Biochemist: The target is a MerR family transcriptional regulator from Actinomycetes, possibly just one domain of it: MDEQSRGVFAISVAAGMASMQVQNLRVYERKGLLEPDRTAGGTRLYSPADVERLRRIGELLDEGLNLAGVAKVLDLEEQVSQLAEGSPSRAVNPRPGPGASRIQPR

The starting design is a 64-residue minibinder: PKTYWFLLIDKDSGALEPTEPTEISEEEMNKQVRFYEINNILVIVFESEEEFLRAKEEYERRLQ

Where does it sit?

Structural biologist: On a mostly helical patch, formed by target residues between Q21 and K31 along with L61, N66, L67 and A68. Every structure and outcome here is computed, and none has experimental confirmation.

Biochemist: The first round changes the binder by E20K. Its loop residue E20 forms a salt bridge with target R26. Is that predicted to harm or help?

Structural biologist: To harm, apparently. No reliable pose emerges, but lysine probably turns attraction to the arginine into repulsion. The starting design remains the incumbent, the best so far and the base for each new change.

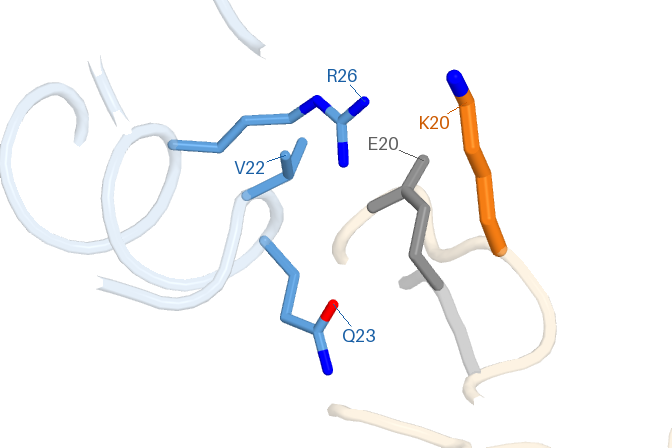
E20K beside target V22, Q23 and R26, with the old side chain gray, the new one orange and target residues blue. Here and below, any dashes link polar atoms that lie close in one sampled model; the description keeps to bonds found in a majority of the models.

Biochemist: P18Y replaces a loop proline that rests against target R26 and hydrogen-bonds to it through the backbone. Is predicted affinity better than the incumbent's?

Structural biologist: No, about equal, so proline stays. Tyrosine keeps the backbone bond without the packing. Binder D12 and A15 gain contacts with target K31 and R30, while binder T22 and I38 lose theirs with target Q23 and N66. These shifts may cancel.

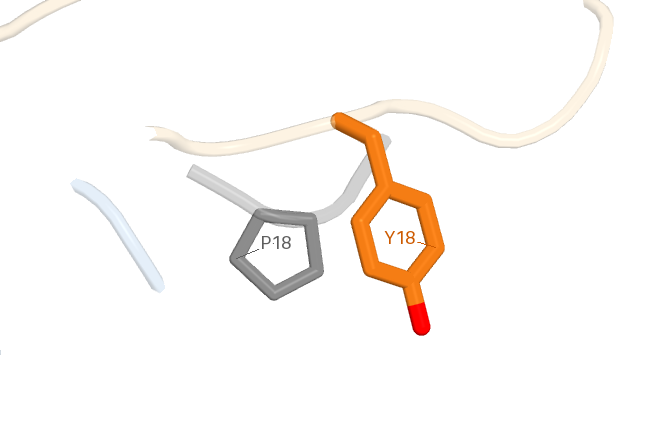
P18Y, with the old binder laid onto the new pose.

Biochemist: E20T comes with I24S. Binder E20 pairs with target R26, and I24, on the second strand, grazes target Q21. Do they strengthen modelled binding?

Structural biologist: No, it weakens, and the pose is uncertain. Losing either the charge or the hydrophobic strand residue could be responsible.

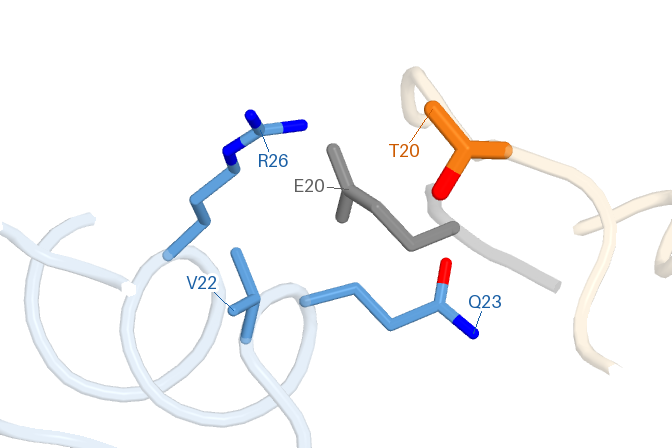
E20T with target V22, Q23 and R26.

Biochemist: What about E17L with F35D? Loop residue E17 forms a salt bridge with target R30, and F35, on the first helix, nestles among target N24, Y28, L61 and L67. Harmful or helpful?

Structural biologist: Harmful, the prediction suggests, with no dependable pose. Burying aspartate in a largely hydrophobic pocket is probably costly, though E17L may contribute.

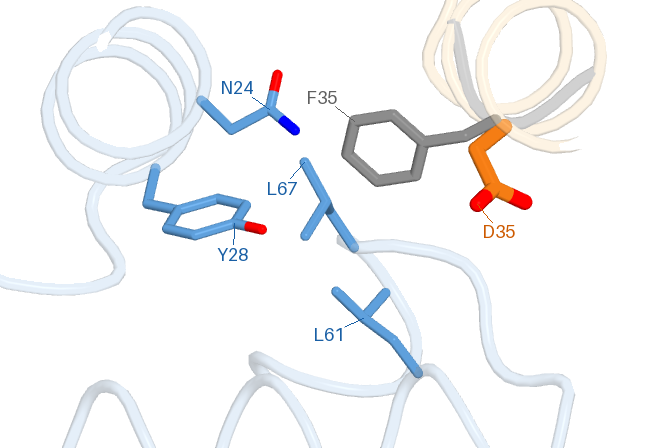
F35D laid onto the earlier pose, with target N24, Y28, L61 and L67.

Biochemist: Does F35A alone, in that same pocket, give better affinity?

Structural biologist: No, predicted affinity is poorer, and the binder cannot be placed with confidence. This isolates the phenylalanine, whose ring presumably fills space that a methyl group leaves empty.

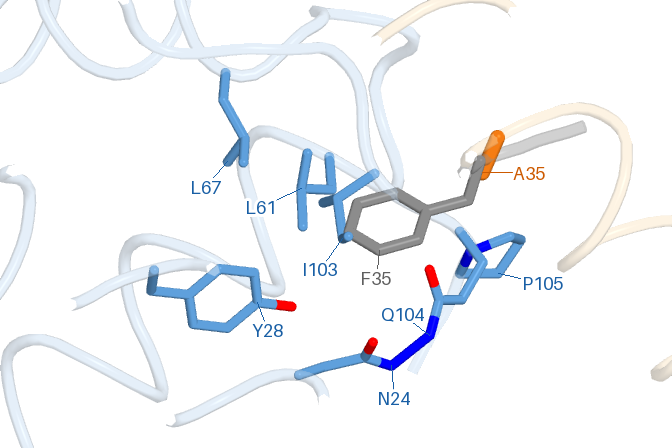
F35A with target N24, Y28, L61, L67 and the stretch from I103 to P105.

Biochemist: I24T alters the strand residue that only brushes target Q21. Does it tighten the hold?

Structural biologist: No, computed binding gets weaker, with no trustworthy pose. So faint a contact hardly explains that; isoleucine may instead support the binder's own fold.

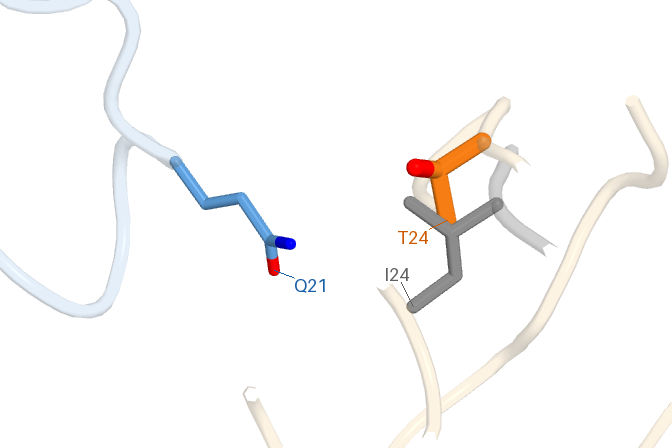
I24T beside target Q21.

Biochemist: E17W with F35L changes both the partner of target R30 and the ring in the pocket. Does that hurt or help?

Structural biologist: It is predicted to hurt, leaving the pose unresolved. Leucine is hydrophobic but lacks a flat aromatic face, which may matter beside target Y28. Its effect can't be separated from the tryptophan's.

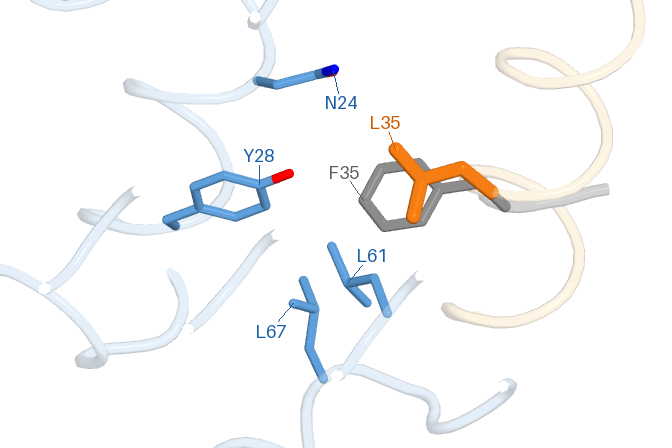
F35L among target N24, Y28, L61 and L67.

Biochemist: I38A shortens a first-helix residue lying against target N66. Does it improve on the incumbent's affinity?

Structural biologist: Yes, predicted affinity is better, and I38A is carried forward. Alanine scarcely reaches target N66, so no added contact explains the gain. It may relieve crowding or steady the helix, since alanine favors helices.

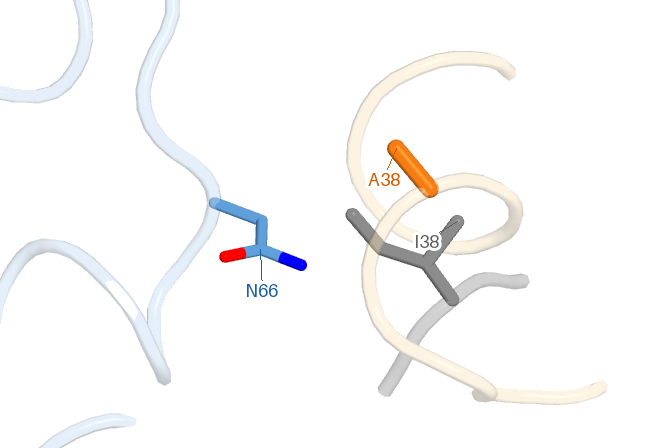
I38A beside target N66.

Biochemist: Now E17W is paired with F35I, again at the positions facing target R30 and the pocket. Is the hold stronger?

Structural biologist: No, modelled binding is far weaker, and there is no convincing pose. Isoleucine branches close to the backbone and may fit the pocket poorly, but the bulky tryptophan could also be at fault.

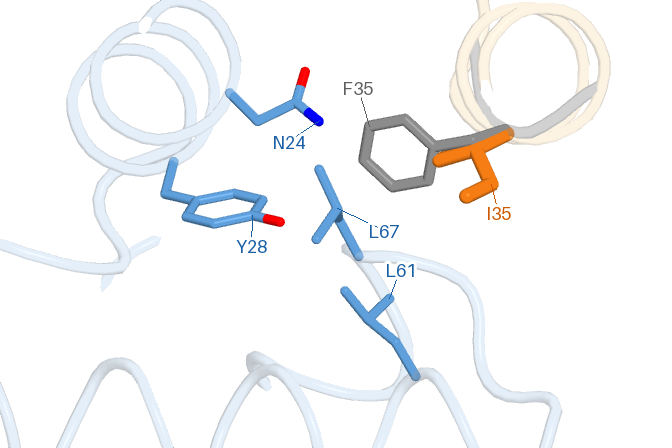
F35I laid onto the earlier pose, with target N24, Y28, L61 and L67.

Biochemist: T19S trims a loop residue touching target Q23, and L63A trims a second-helix residue with no lasting target contact. Harmful or helpful?

Structural biologist: Very helpful in the prediction, so both join the incumbent. Binder S19 still meets target Q23, A63 stays off the interface, and binder I41 gains packing against target K31. A smaller residue might let the loop settle, although neither change can be credited alone.

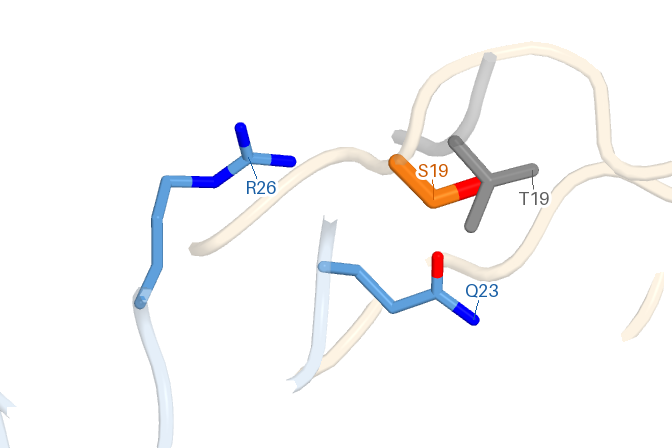
T19S with target Q23 and R26.

Biochemist: Next come I24L and K31R. Binder I24 skims target Q21, and the binder's own K31, on its first helix, has no steady partner on the target. Is affinity better?

Structural biologist: No, it is computed to be about equal, and neither is kept. Binder L24 still skims target Q21. Binder R31 and Q32 reach target P105, while binder L8 leaves target Q23. Contacts so near the end of the target chain may be worth little.

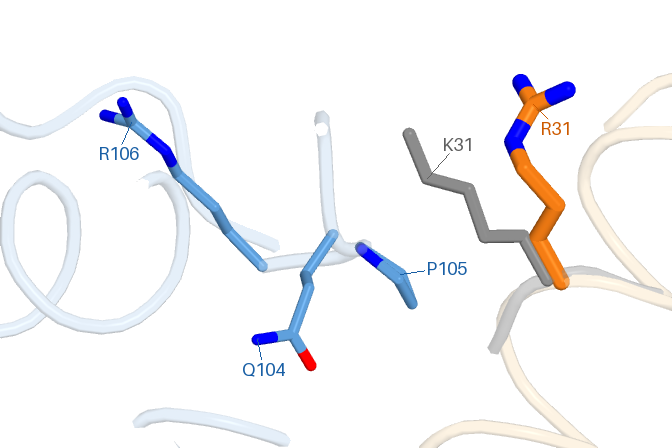
Binder K31R with target Q104, P105 and R106.

Biochemist: E17I removes a glutamate that now bridges to target R26 and R30, while A63L restores leucine away from the interface. Do they strengthen binding?

Structural biologist: Yes, predicted binding strengthens, and both are carried forward. Binder I17 lies against target V27 and R30, and L63 still has no steady contact. Target R30 gains a salt bridge from binder D10 and a hydrogen bond from S13, and binder P18 settles against target R26. Plausibly isoleucine covers a hydrophobic spot while its neighbors satisfy the charge, though it isn't tested alone.

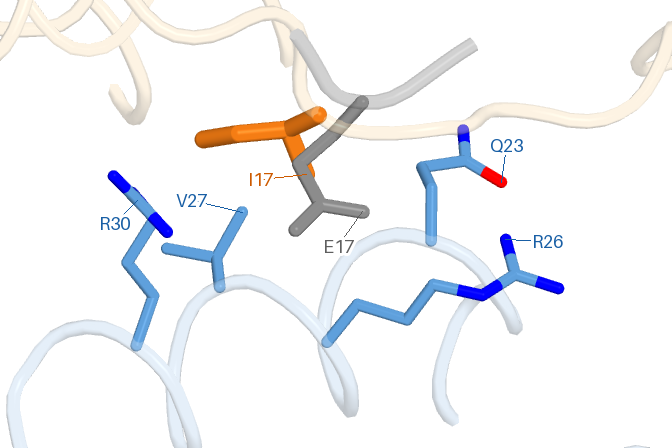
E17I with target Q23, R26, V27 and R30.

Biochemist: Consider L8H with Y36V. L8, on the first strand, touches target Q23. Y36, on the first helix, hydrogen-bonds to target Q23 and N24 and leans on the latter. Harmful or helpful?

Structural biologist: Very harmful, by the prediction, and no clear pose results. Valine cannot make tyrosine's side-chain hydrogen bonds, and histidine makes a packing position more polar. Either could matter.

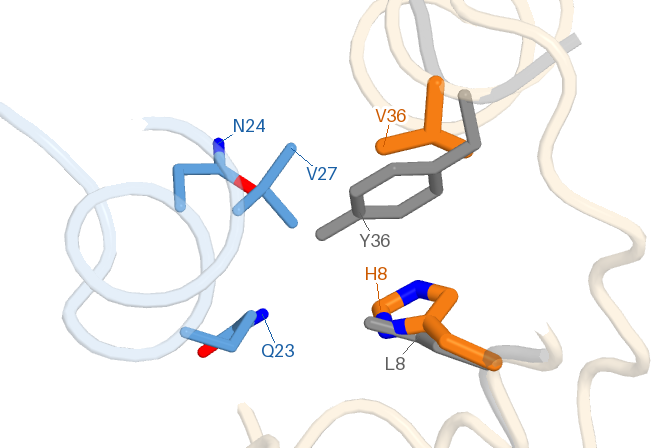
Y36V and L8H laid onto the earlier pose, with target Q23, N24 and V27.

Biochemist: A15R and E20H are both loop changes. A15 just reaches target R30, while E20 rests on target V22 and pairs with R26. Is affinity higher than the incumbent's?

Structural biologist: No, it is expected to be far poorer. Binder H20 keeps the packing but loses the salt bridge, and R15 brings positive charge close to target R30. That arginine also trades its hydrogen bond with binder S13 for one with the backbone of L16. Both changes seem ill suited to a positive surface.

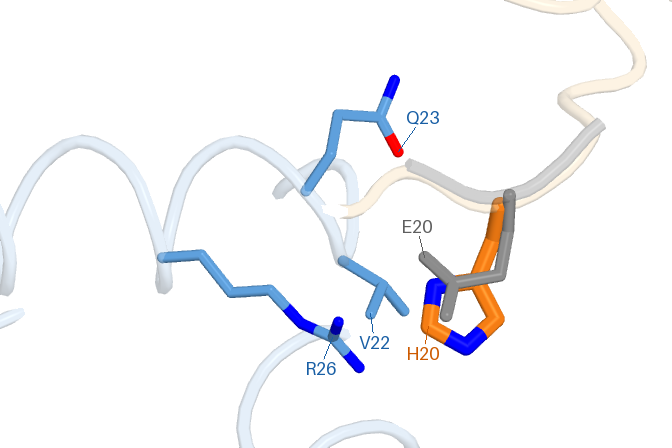
E20H with target V22, Q23 and R26.

Biochemist: T22F replaces a second-strand threonine hydrogen-bonded to target Q23, and F35W enlarges the ring in the pocket. Is the grip firmer?

Structural biologist: No, computed binding is much weaker, without a credible pose. Tryptophan may overfill the pocket, and phenylalanine has no hydroxyl to offer target Q23.

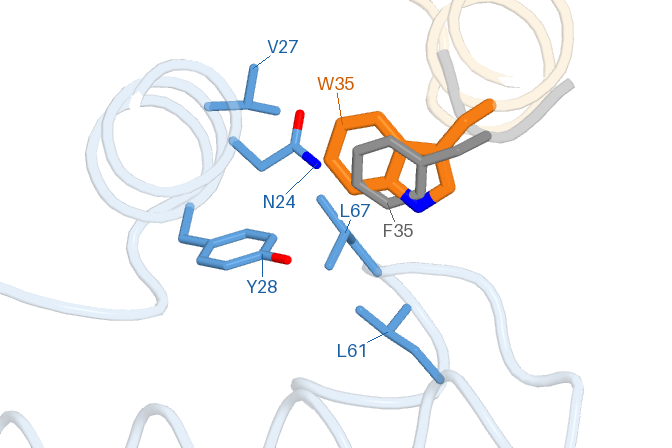
F35W among target N24, V27, Y28, L61 and L67.

Biochemist: E20Q and Y36D alter the partner of target R26 and the tyrosine bonded to target Q23 and N24. Do they harm or help?

Structural biologist: They appear to harm predicted binding greatly, and the placement is unreliable. Glutamine keeps glutamate's shape without its charge, while aspartate lacks tyrosine's ring and reach. Both losses may count.

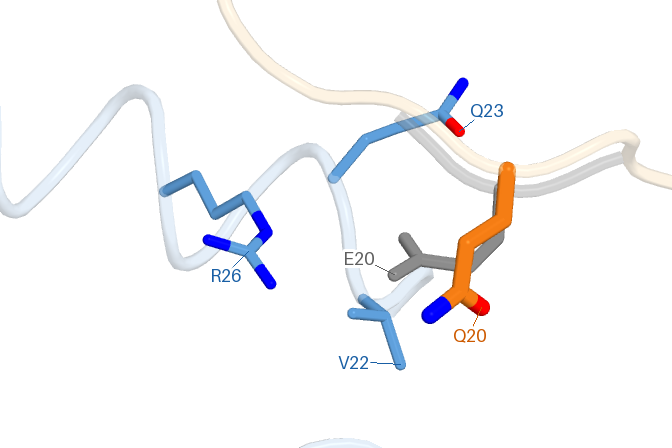
E20Q with target V22, Q23 and R26.

Biochemist: T22L comes with N40G. Binder T22 bonds to target Q23, and loop residue N40 lightly touches target K31. Does affinity improve?

Structural biologist: No, modelled affinity is far poorer. Binder L22 lies against target Q21 instead, and G40 remains marginal. Binder Y36 also loses its bond to target Q23, and I41 its packing on target K31. Leaving the glutamine without those partners may be costly, and glycine may loosen the loop.

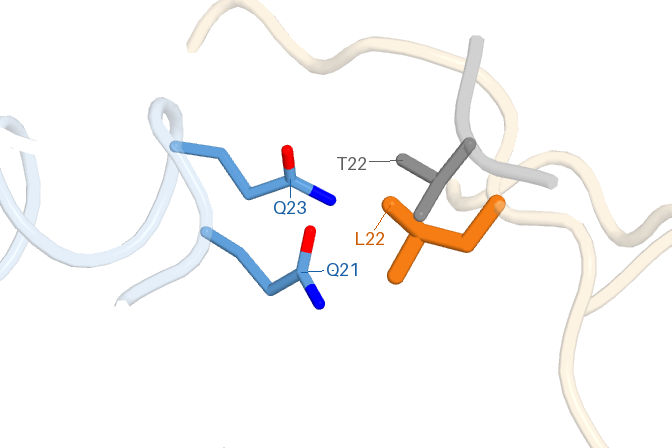
T22L with target Q21 and Q23.

Biochemist: F35Y adds a hydroxyl to the ring seated among target N24, Y28, L61 and L67. Does it strengthen the hold?

Structural biologist: No, predicted binding is far weaker. With no secure pose, I can only infer that the pocket lacks room or a hydrogen-bond partner for the hydroxyl.

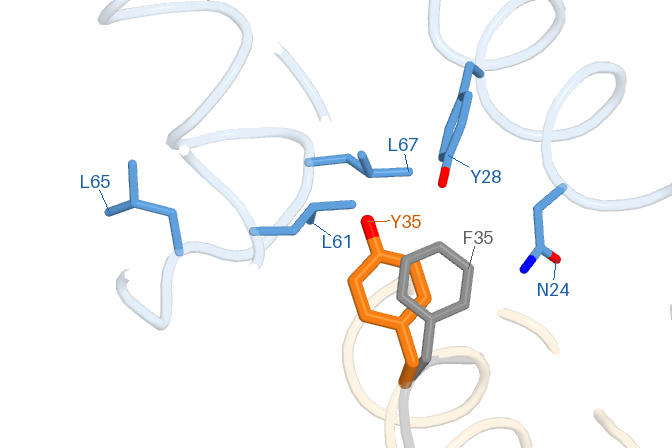
F35Y laid onto the earlier pose, with target N24, Y28, L61, L65 and L67.

Biochemist: A15M lengthens the loop residue at the fringe of target R30. Harmful or helpful?

Structural biologist: Neither, as predicted, so the incumbent stands. Methionine still only grazes target R30, and binder Q32 picks up packing with target Q21. This edge position probably tolerates uncharged bulk without benefiting from it.

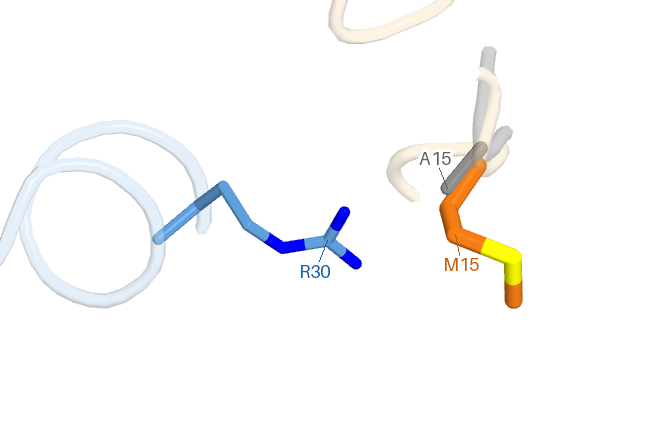
A15M beside target R30.

Biochemist: Which design comes out best overall?

Structural biologist: The one carrying E17I, T19S and I38A, which has a confidently modelled interface and is predicted to bind far better than the start: PKTYWFLLIDKDSGALIPSEPTEISEEEMNKQVRFYEANNILVIVFESEEEFLRAKEEYERRLQ

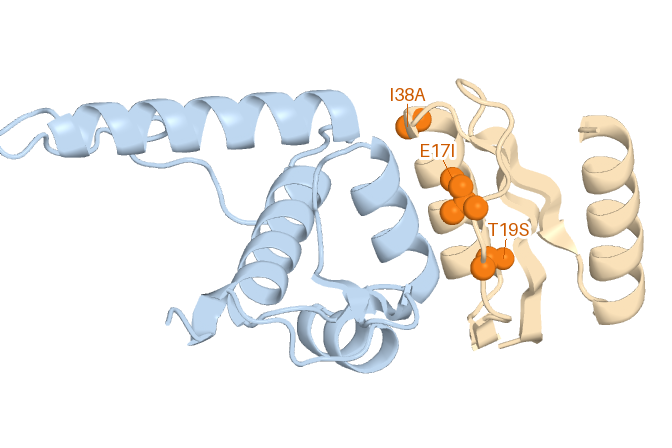
The final complex, with the target pale blue, the binder pale orange and the side chains changed by E17I, T19S and I38A as orange spheres.

Biochemist: So what does this target want from a binder?

Structural biologist: The predictions favor phenylalanine at binder position 35, against target N24, Y28, L61 and L67, and a negative charge at position 20, facing target R26. They also favor hydrogen-bonding side chains, T22 and Y36 on the binder, around target Q23 and N24, although that evidence comes from paired changes. In the best design, hydrophobic binder residues I17 and I41 cover target V27, while acidic D10 and D12 serve target R30 and K31. Small residues suit binder position 38 and possibly 19, and position 24 does best kept hydrophobic.

The predictions argue against shrinking the binder's F35 or adding a hydroxyl to it, against stripping target Q23 of its partners, and against bringing positive charge near target R26 or R30.